Client: The target is Excinuclease ABC subunit C from Algoriphagus.

Target sequence: MPCYFYILYSTKLDKFYVGHTCEDLGERVRKHLTNHQGFTSKAKDWELVYFEEYNDKKEAFSRERQVKSWKSKKRIKELIESKS

Starting minibinder: ESMAERLIRLVAEAQDSSNEYIAELYKGLDYLYDEAEREGDEDLADEIFSAMMDAIEIMLDNQ

The two are predicted to dock like this:
Amino acid sequence: MPCYFYILYSTKLDKFYVGHTCEDLGERVRKHLTNHQGFTSKAKDWELVYFEEYNDKKEAFSRERQVKSWKSKKRIKELIESKS
Amino acid sequence: ESMAERLIRLVAEAQDSSNEYIAELYKGLDYLYDEAEREGDEDLADEIFSAMMDAIEIMLDNQ
Repeated sequence: MPCYFYILYSTKLDKFYVGHTCEDLGERVRKHLTNHQGFTSKAKDWELVYFEEYNDKKEAFSRERQVKSWKSKKRIKELIESKS
Repeated sequence: ESMAERLIRLVAEAQDSSNEYIAELYKGLDYLYDEAEREGDEDLADEIFSAMMDAIEIMLDNQ
């Protein structure tokens, strides 16, 4: 069952979020767009802008940690743009 | 250890915690996020924001 490293972008906030999941990627994005538990995230316009598929969760999580460690919006943009 | 650093760490350790507890961490981080934004501390605000999203991801995994 595939797992994913993925990046969301909010135009409203001009922010990226980096995550991983082993569920269907479309379903995961949909969950970020819906209200659960009576609280609301800072934005409702999250869009999937990048992903990589992995065979297991450990690899997807390792990639997430690597990209988060960059602490660099510029490097995240460069990664997204490299896949054109 | 600042309160922001403490709450960020607690989210990182929250994999086996209840969604009620994680939601309380989120509320605390939300308050500190707004404060960091008001003070113009963009690096801290970004760090808090990432932890808030991590909290949401854990709560989604627990559903």

Consultant: Every structure and outcome here is computed, and none has been checked by experiment.

Client: What does Phe49Met+Met53Gln do to the binder?

Consultant: It is predicted to be deleterious. In the binder's third helix, Phe49 and Met53 both lie against the target's Trp46, and Met53 also meets Tyr17. Losing an aromatic ring and adding polarity may weaken that packing, but the variant has no reliable placement to inspect.

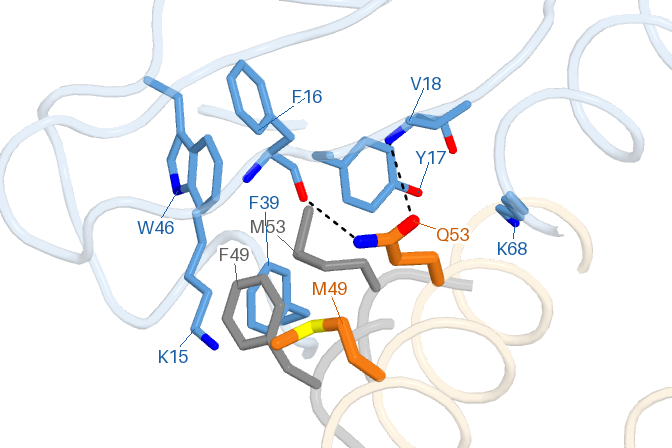
Met53Gln and Phe49Met near the target's Tyr17 and Trp46, with old side chains gray, new ones orange and target residues blue. Dashes in these pictures mark polar contacts in a single prediction; the text follows the consensus of the predictions, so the two can differ.

Client: And Asp30Arg+Asp46Glu+Glu57Val+Gln63Ser?

Consultant: That step is predicted to be strongly deleterious, with no dependable docking. Valine cannot reproduce Glu57's hydrogen bonds to the target's Tyr6, Tyr17 and His32, or its salt bridge to Arg28. Arg30 also puts a positive charge where aspartate pairs with the target's Lys42. Either could contribute.

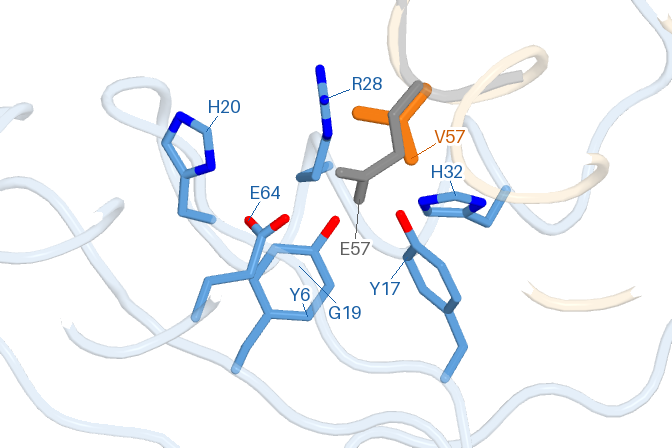
Glu57Val overlaid on the earlier pose, near the target's Tyr6, Tyr17, Arg28 and His32.

Client: What about Phe49Met+Met53Tyr+Ile56Leu+Glu57Asp?

Consultant: This is predicted to be beneficial and becomes the incumbent, the best design so far. Tyr53 keeps methionine's packing partners, adds the target's His32 and Lys42, and hydrogen-bonds to Ser41, Trp46 and the Lys42 backbone. Asp57 preserves glutamate's polar bonds, Leu56 still rests on the target's Phe39, and Met49 covers less than phenylalanine. Tyrosine's combination of ring and hydroxyl may explain the gain, though it is not isolated.

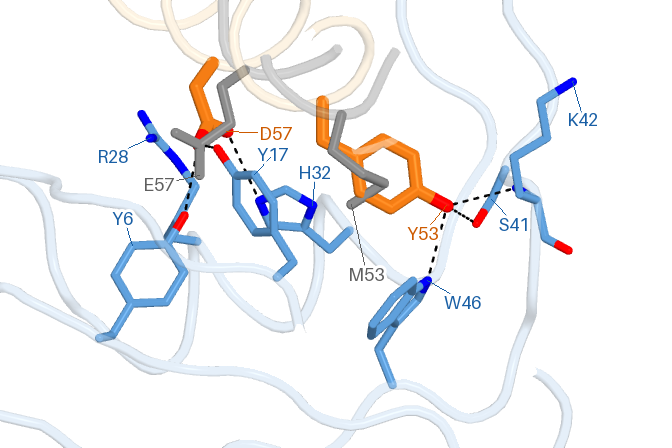
Glu57Asp and Met53Tyr among the target's Tyr17, Arg28, His32 and Trp46.

Client: How does Asp54Ser+Asp57Thr compare with that?

Consultant: It is predicted to be severely deleterious. Both aspartates hydrogen-bond to the target's Tyr17, and they pair with its Lys68 and Arg28, respectively. Short, uncharged hydroxyl side chains cannot form salt bridges, which may be why no convincing complex emerges.

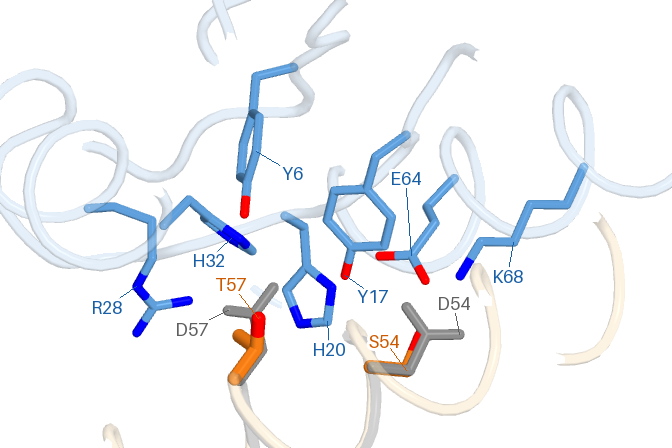
Asp57Thr and Asp54Ser overlaid on the earlier pose, near the target's Tyr17, Arg28 and Lys68.

Client: And Gln15Val+Tyr53Gln+Asn62Arg?

Consultant: Again the step is predicted to be strongly deleterious, and its placement is uncertain. The binder's Gln15 and Asn62 contribute little direct contact, so suspicion falls on losing the Tyr53 ring and its bonds in this setting.

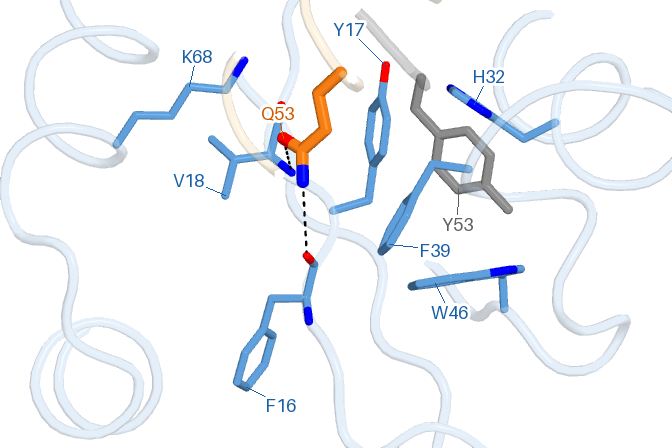
Tyr53Gln beside the target's Tyr17, His32 and Trp46.

Client: What comes of Tyr33Leu+Ser50Lys+Asp54Ala+Met59Ile?

Consultant: The combination is predicted to be highly deleterious, leaving no trustworthy pose. Alanine gives up Asp54's salt bridge to the target's Lys68, while Lys50 could bring a repelling charge nearby. Tyr33's packing on the target's Lys42 and Met59's on Gln37 and Phe39 may also suffer.

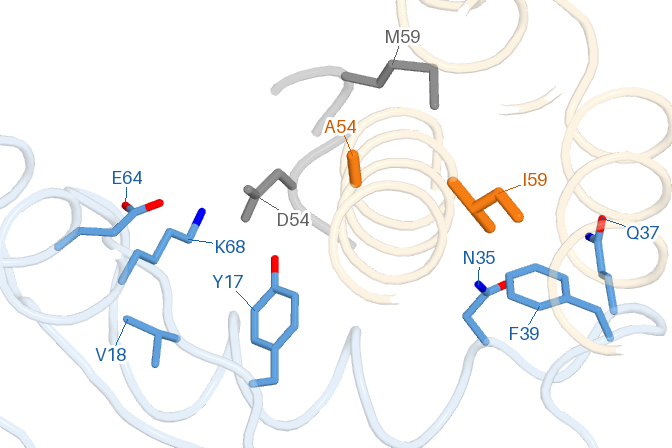
Asp54Ala and Met59Ile near the target's Tyr17, Phe39 and Lys68.

Client: How about Tyr26Phe+Met49His+Tyr53Ser?

Consultant: This is also predicted to be strongly deleterious. Phenylalanine retains the ring that Tyr26 sets against the target's Phe39, but serine is too small to fill Tyr53's space, and histidine is more polar than Met49, which packs against the target's Trp46. Without a credible docking, these remain possible causes.

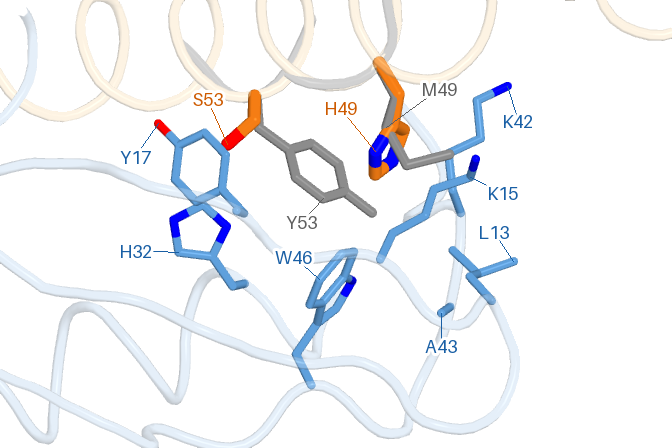
Tyr53Ser and Met49His overlaid on the earlier pose, near the target's Lys15, Tyr17 and Trp46.

Client: What happens with Ser50Phe+Tyr53Gln+Leu56Asp?

Consultant: It is predicted to be strongly beneficial and takes over as incumbent. The binder shifts. Where serine only grazes the surface, Phe50 packs against the target's Val18 and Lys68. Gln53 trades tyrosine's bonds for hydrogen bonds to the strand backbone at Phe16 and Val18. Asp56 keeps leucine's contact with Phe39 and bonds to its backbone, while the binder's Tyr26 gains bonds to the same loop region, at Gly38 and Phe39.

Glutamine's amide both donates and accepts hydrogen bonds, which suits an exposed strand edge. Since Gln53 also appears in two deleterious steps, its value probably depends on its neighbors and this pose.

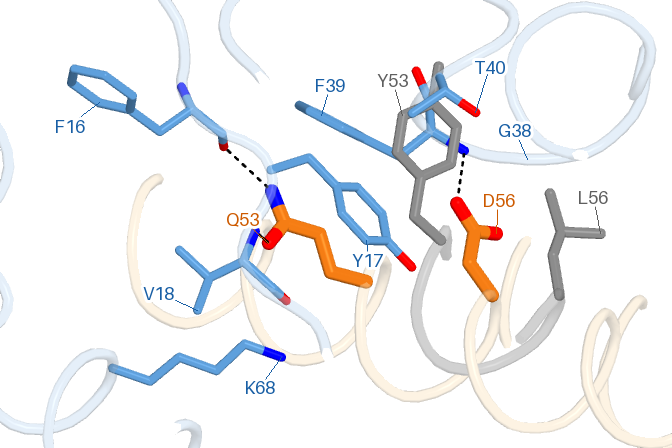
Tyr53Gln and Leu56Asp beside the target's Phe16, Val18 and Phe39.

Client: From there, what does Gln53Met+Asp57Pro do?

Consultant: The pair is predicted to be severely deleterious. Methionine packs on the target's Tyr17, Val18 and Lys68 but cannot replace the amide's bonds to the strand. Proline loses Asp57's links to Tyr17 and Arg28 and may distort the helix. The binder moves, and its Leu60 leaves the target's Arg28 and His32.

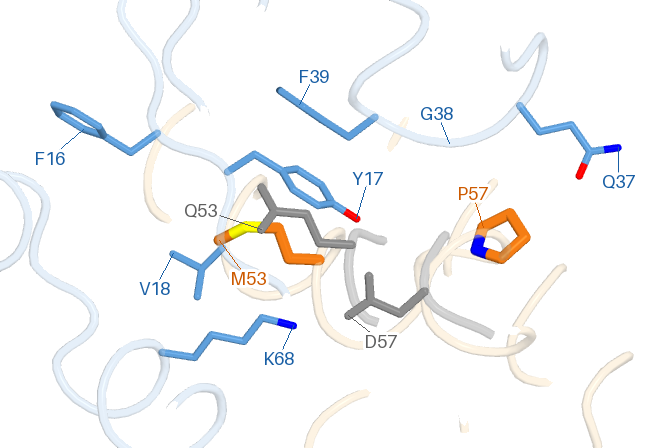
Gln53Met and Asp57Pro near the target's Phe16, Val18 and Gly38.

Client: And Glu47Asp+Asp57Glu?

Consultant: This is predicted to be beneficial, giving a new incumbent. Asp47 turns a glancing contact with the target's Lys71 into a salt bridge, and the binder's Asp43 forms another. The longer Glu57 reaches the target's His20, giving up Tyr17 and Arg28, while the binder's Asp56 gains bonds to Thr40. The added polar links plausibly outweigh those lost, though neither mutation can be credited alone.

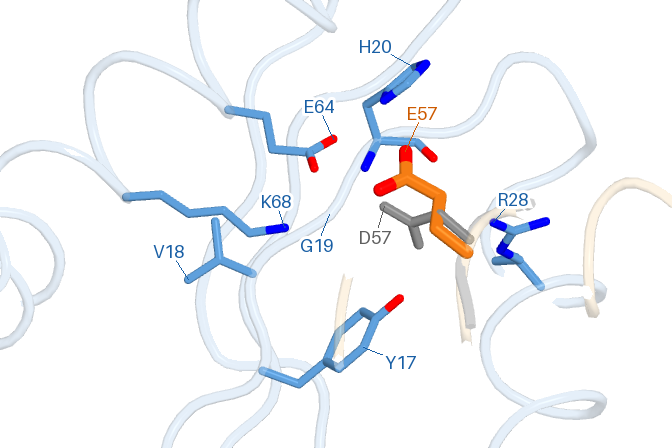
Asp57Glu near the target's Tyr17, His20, Arg28 and Glu64.

Client: What about Tyr26Asp+Asp30Glu+Gln63Arg?

Consultant: The step is predicted to be neutral, so the incumbent stays. In the second helix, Asp26 loses tyrosine's hold on the target's Gly38 and Phe39, while Glu30 maintains the Lys42 salt bridge. At the binder's tip, Arg63 turns a faint contact into hydrogen bonds with the target's Lys31 and Asn35. Gains and losses may cancel.

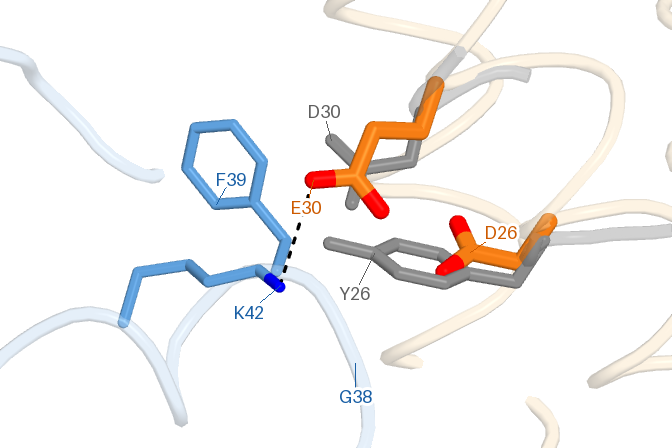
Tyr26Asp and Asp30Glu near the target's Gly38, Phe39 and Lys42.

Client: And Gln53Met+Asp54Ser+Met59Val?

Consultant: That is predicted to be strongly deleterious. Met53 still packs against the target's Tyr17 and Phe39 but lacks glutamine's strand bonds, and Ser54 forfeits salt bridges to Arg65 and Lys68. Position 59 has little contact either way, so the polar losses are the likelier cause.

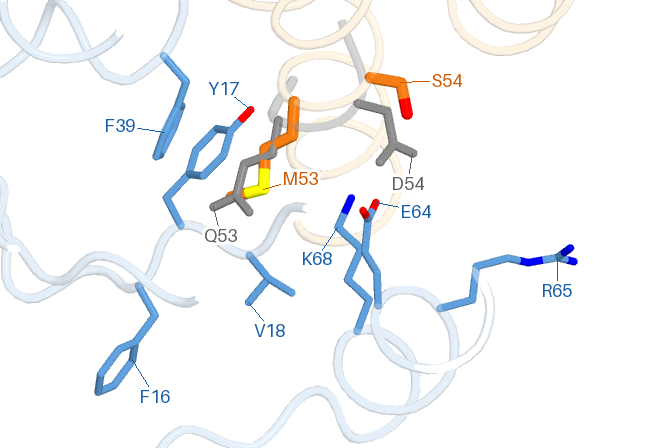
Gln53Met and Asp54Ser near the target's Phe16, Val18, Arg65 and Lys68.

Client: How does Tyr26His+Tyr33Leu+Asp43His+Gln53Glu fare?

Consultant: It is predicted to be highly deleterious. Glu53 gains a salt bridge to the target's Lys68 but loses the Phe16 backbone bond, perhaps because a carboxylate cannot donate a hydrogen. His26 keeps only part of tyrosine's contacts, Leu33 drops a bond to the target's Lys15, and His43 lets go of Lys71. The cost may be shared.

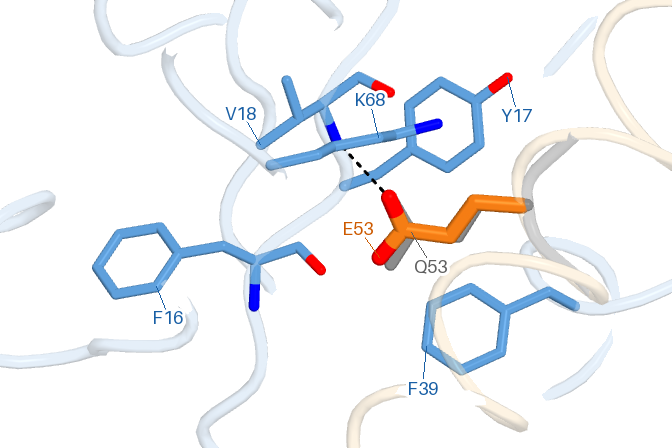
Gln53Glu beside the target's Phe16, Val18 and Lys68.

Client: What does Gln53Asn+Gln63Leu give?

Consultant: The change is predicted to be deleterious. Asparagine keeps an amide and the bond to the target's Val18 but, one carbon shorter, misses Phe16 and Phe39. The binder's Asp43 also loses its salt bridge. Leu63, like glutamine, merely brushes the target's Lys31, suggesting that reach at position 53 matters.

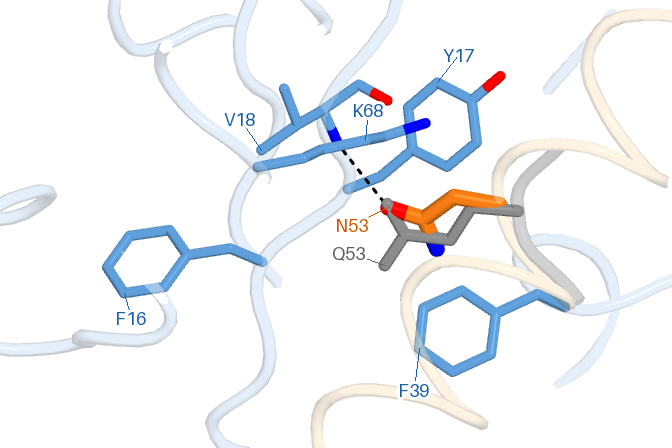
Gln53Asn beside the target's Phe16, Tyr17, Val18 and Phe39.

Client: And Asp46Glu+Met49Leu?

Consultant: These conservative mutations are predicted to be neutral together, and neither is carried forward. Glu46 leans more on the target's Lys71 than aspartate does, and Leu49 keeps the Phe39 contact while adding Lys15. The extra packing brings no evident gain.

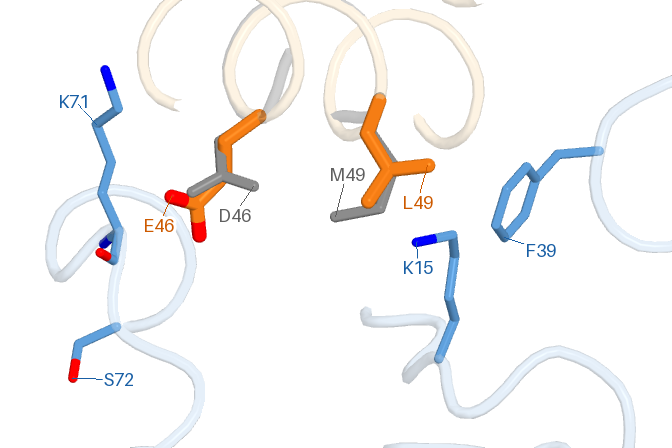
Met49Leu and Asp46Glu near the target's Lys15, Phe39 and Lys71.

Client: What about Asp47Gly+Glu57Met+Gln63Pro?

Consultant: This step is predicted to be strongly deleterious. The binder's salt bridges from positions 43 and 47 to Lys71 both disappear, and glycine may loosen the helix. Met57 exchanges the His20 hydrogen bond for packing on the target's Tyr17, Gly19 and His20, which apparently does not compensate. Position 63 has little contact to lose.

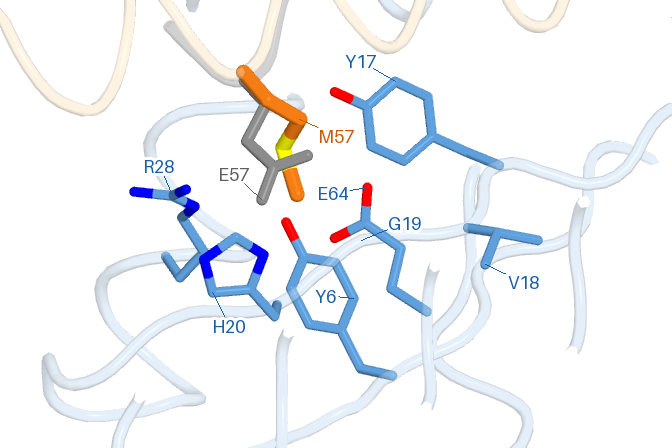
Glu57Met near the target's Tyr17, Gly19 and His20.

Client: Which design is best overall?

Consultant: The incumbent from Glu47Asp+Asp57Glu, whose modelled interface is confident and far better than the starting one. It carries Glu47Asp, Phe49Met, Ser50Phe, Met53Gln and Ile56Asp, with position 57 back at glutamate.

Final sequence: ESMAERLIRLVAEAQDSSNEYIAELYKGLDYLYDEAEREGDEDLADDIMFAMQDADEIMLDNQ

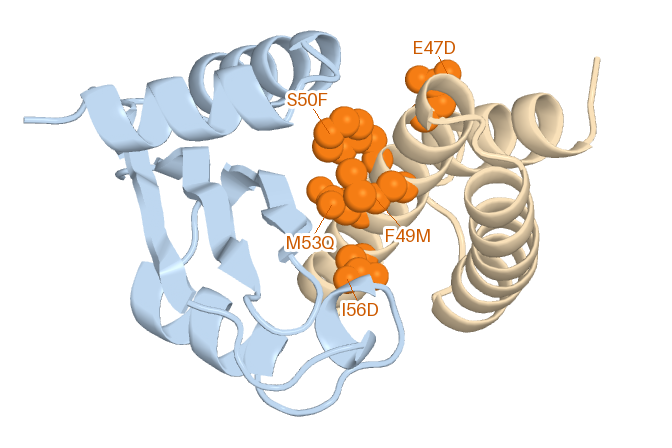
The whole final complex, with the target pale blue, the binder pale orange and side chains that differ from the start as orange spheres.

Client: So what does this target want from a binder?

Consultant: The predictions favor a helix that combines backbone hydrogen bonds with acidic side chains. Gln53 reaches the target's Phe16 and Val18, and Asp56 holds Phe39 and Thr40. Around them, the binder's Phe50 packs on Lys68 and Lys71, Met49 and Met52 on Phe39, and Leu60 on Arg28, Lys31 and His32. Binder acids meet the target's basic residues: 30 with Lys42, 43 and 47 with Lys71, 54 with Arg65 and Lys68, and 61 with Arg28. Glu57 bonds to His20.

Positions 26, 46, 49 and 63 tolerate some change. In this pose, the predictions argue against methionine, glutamate or asparagine at 53, and against removing the acids at 43, 47, 54 or 57, although each of those mutations comes combined with others.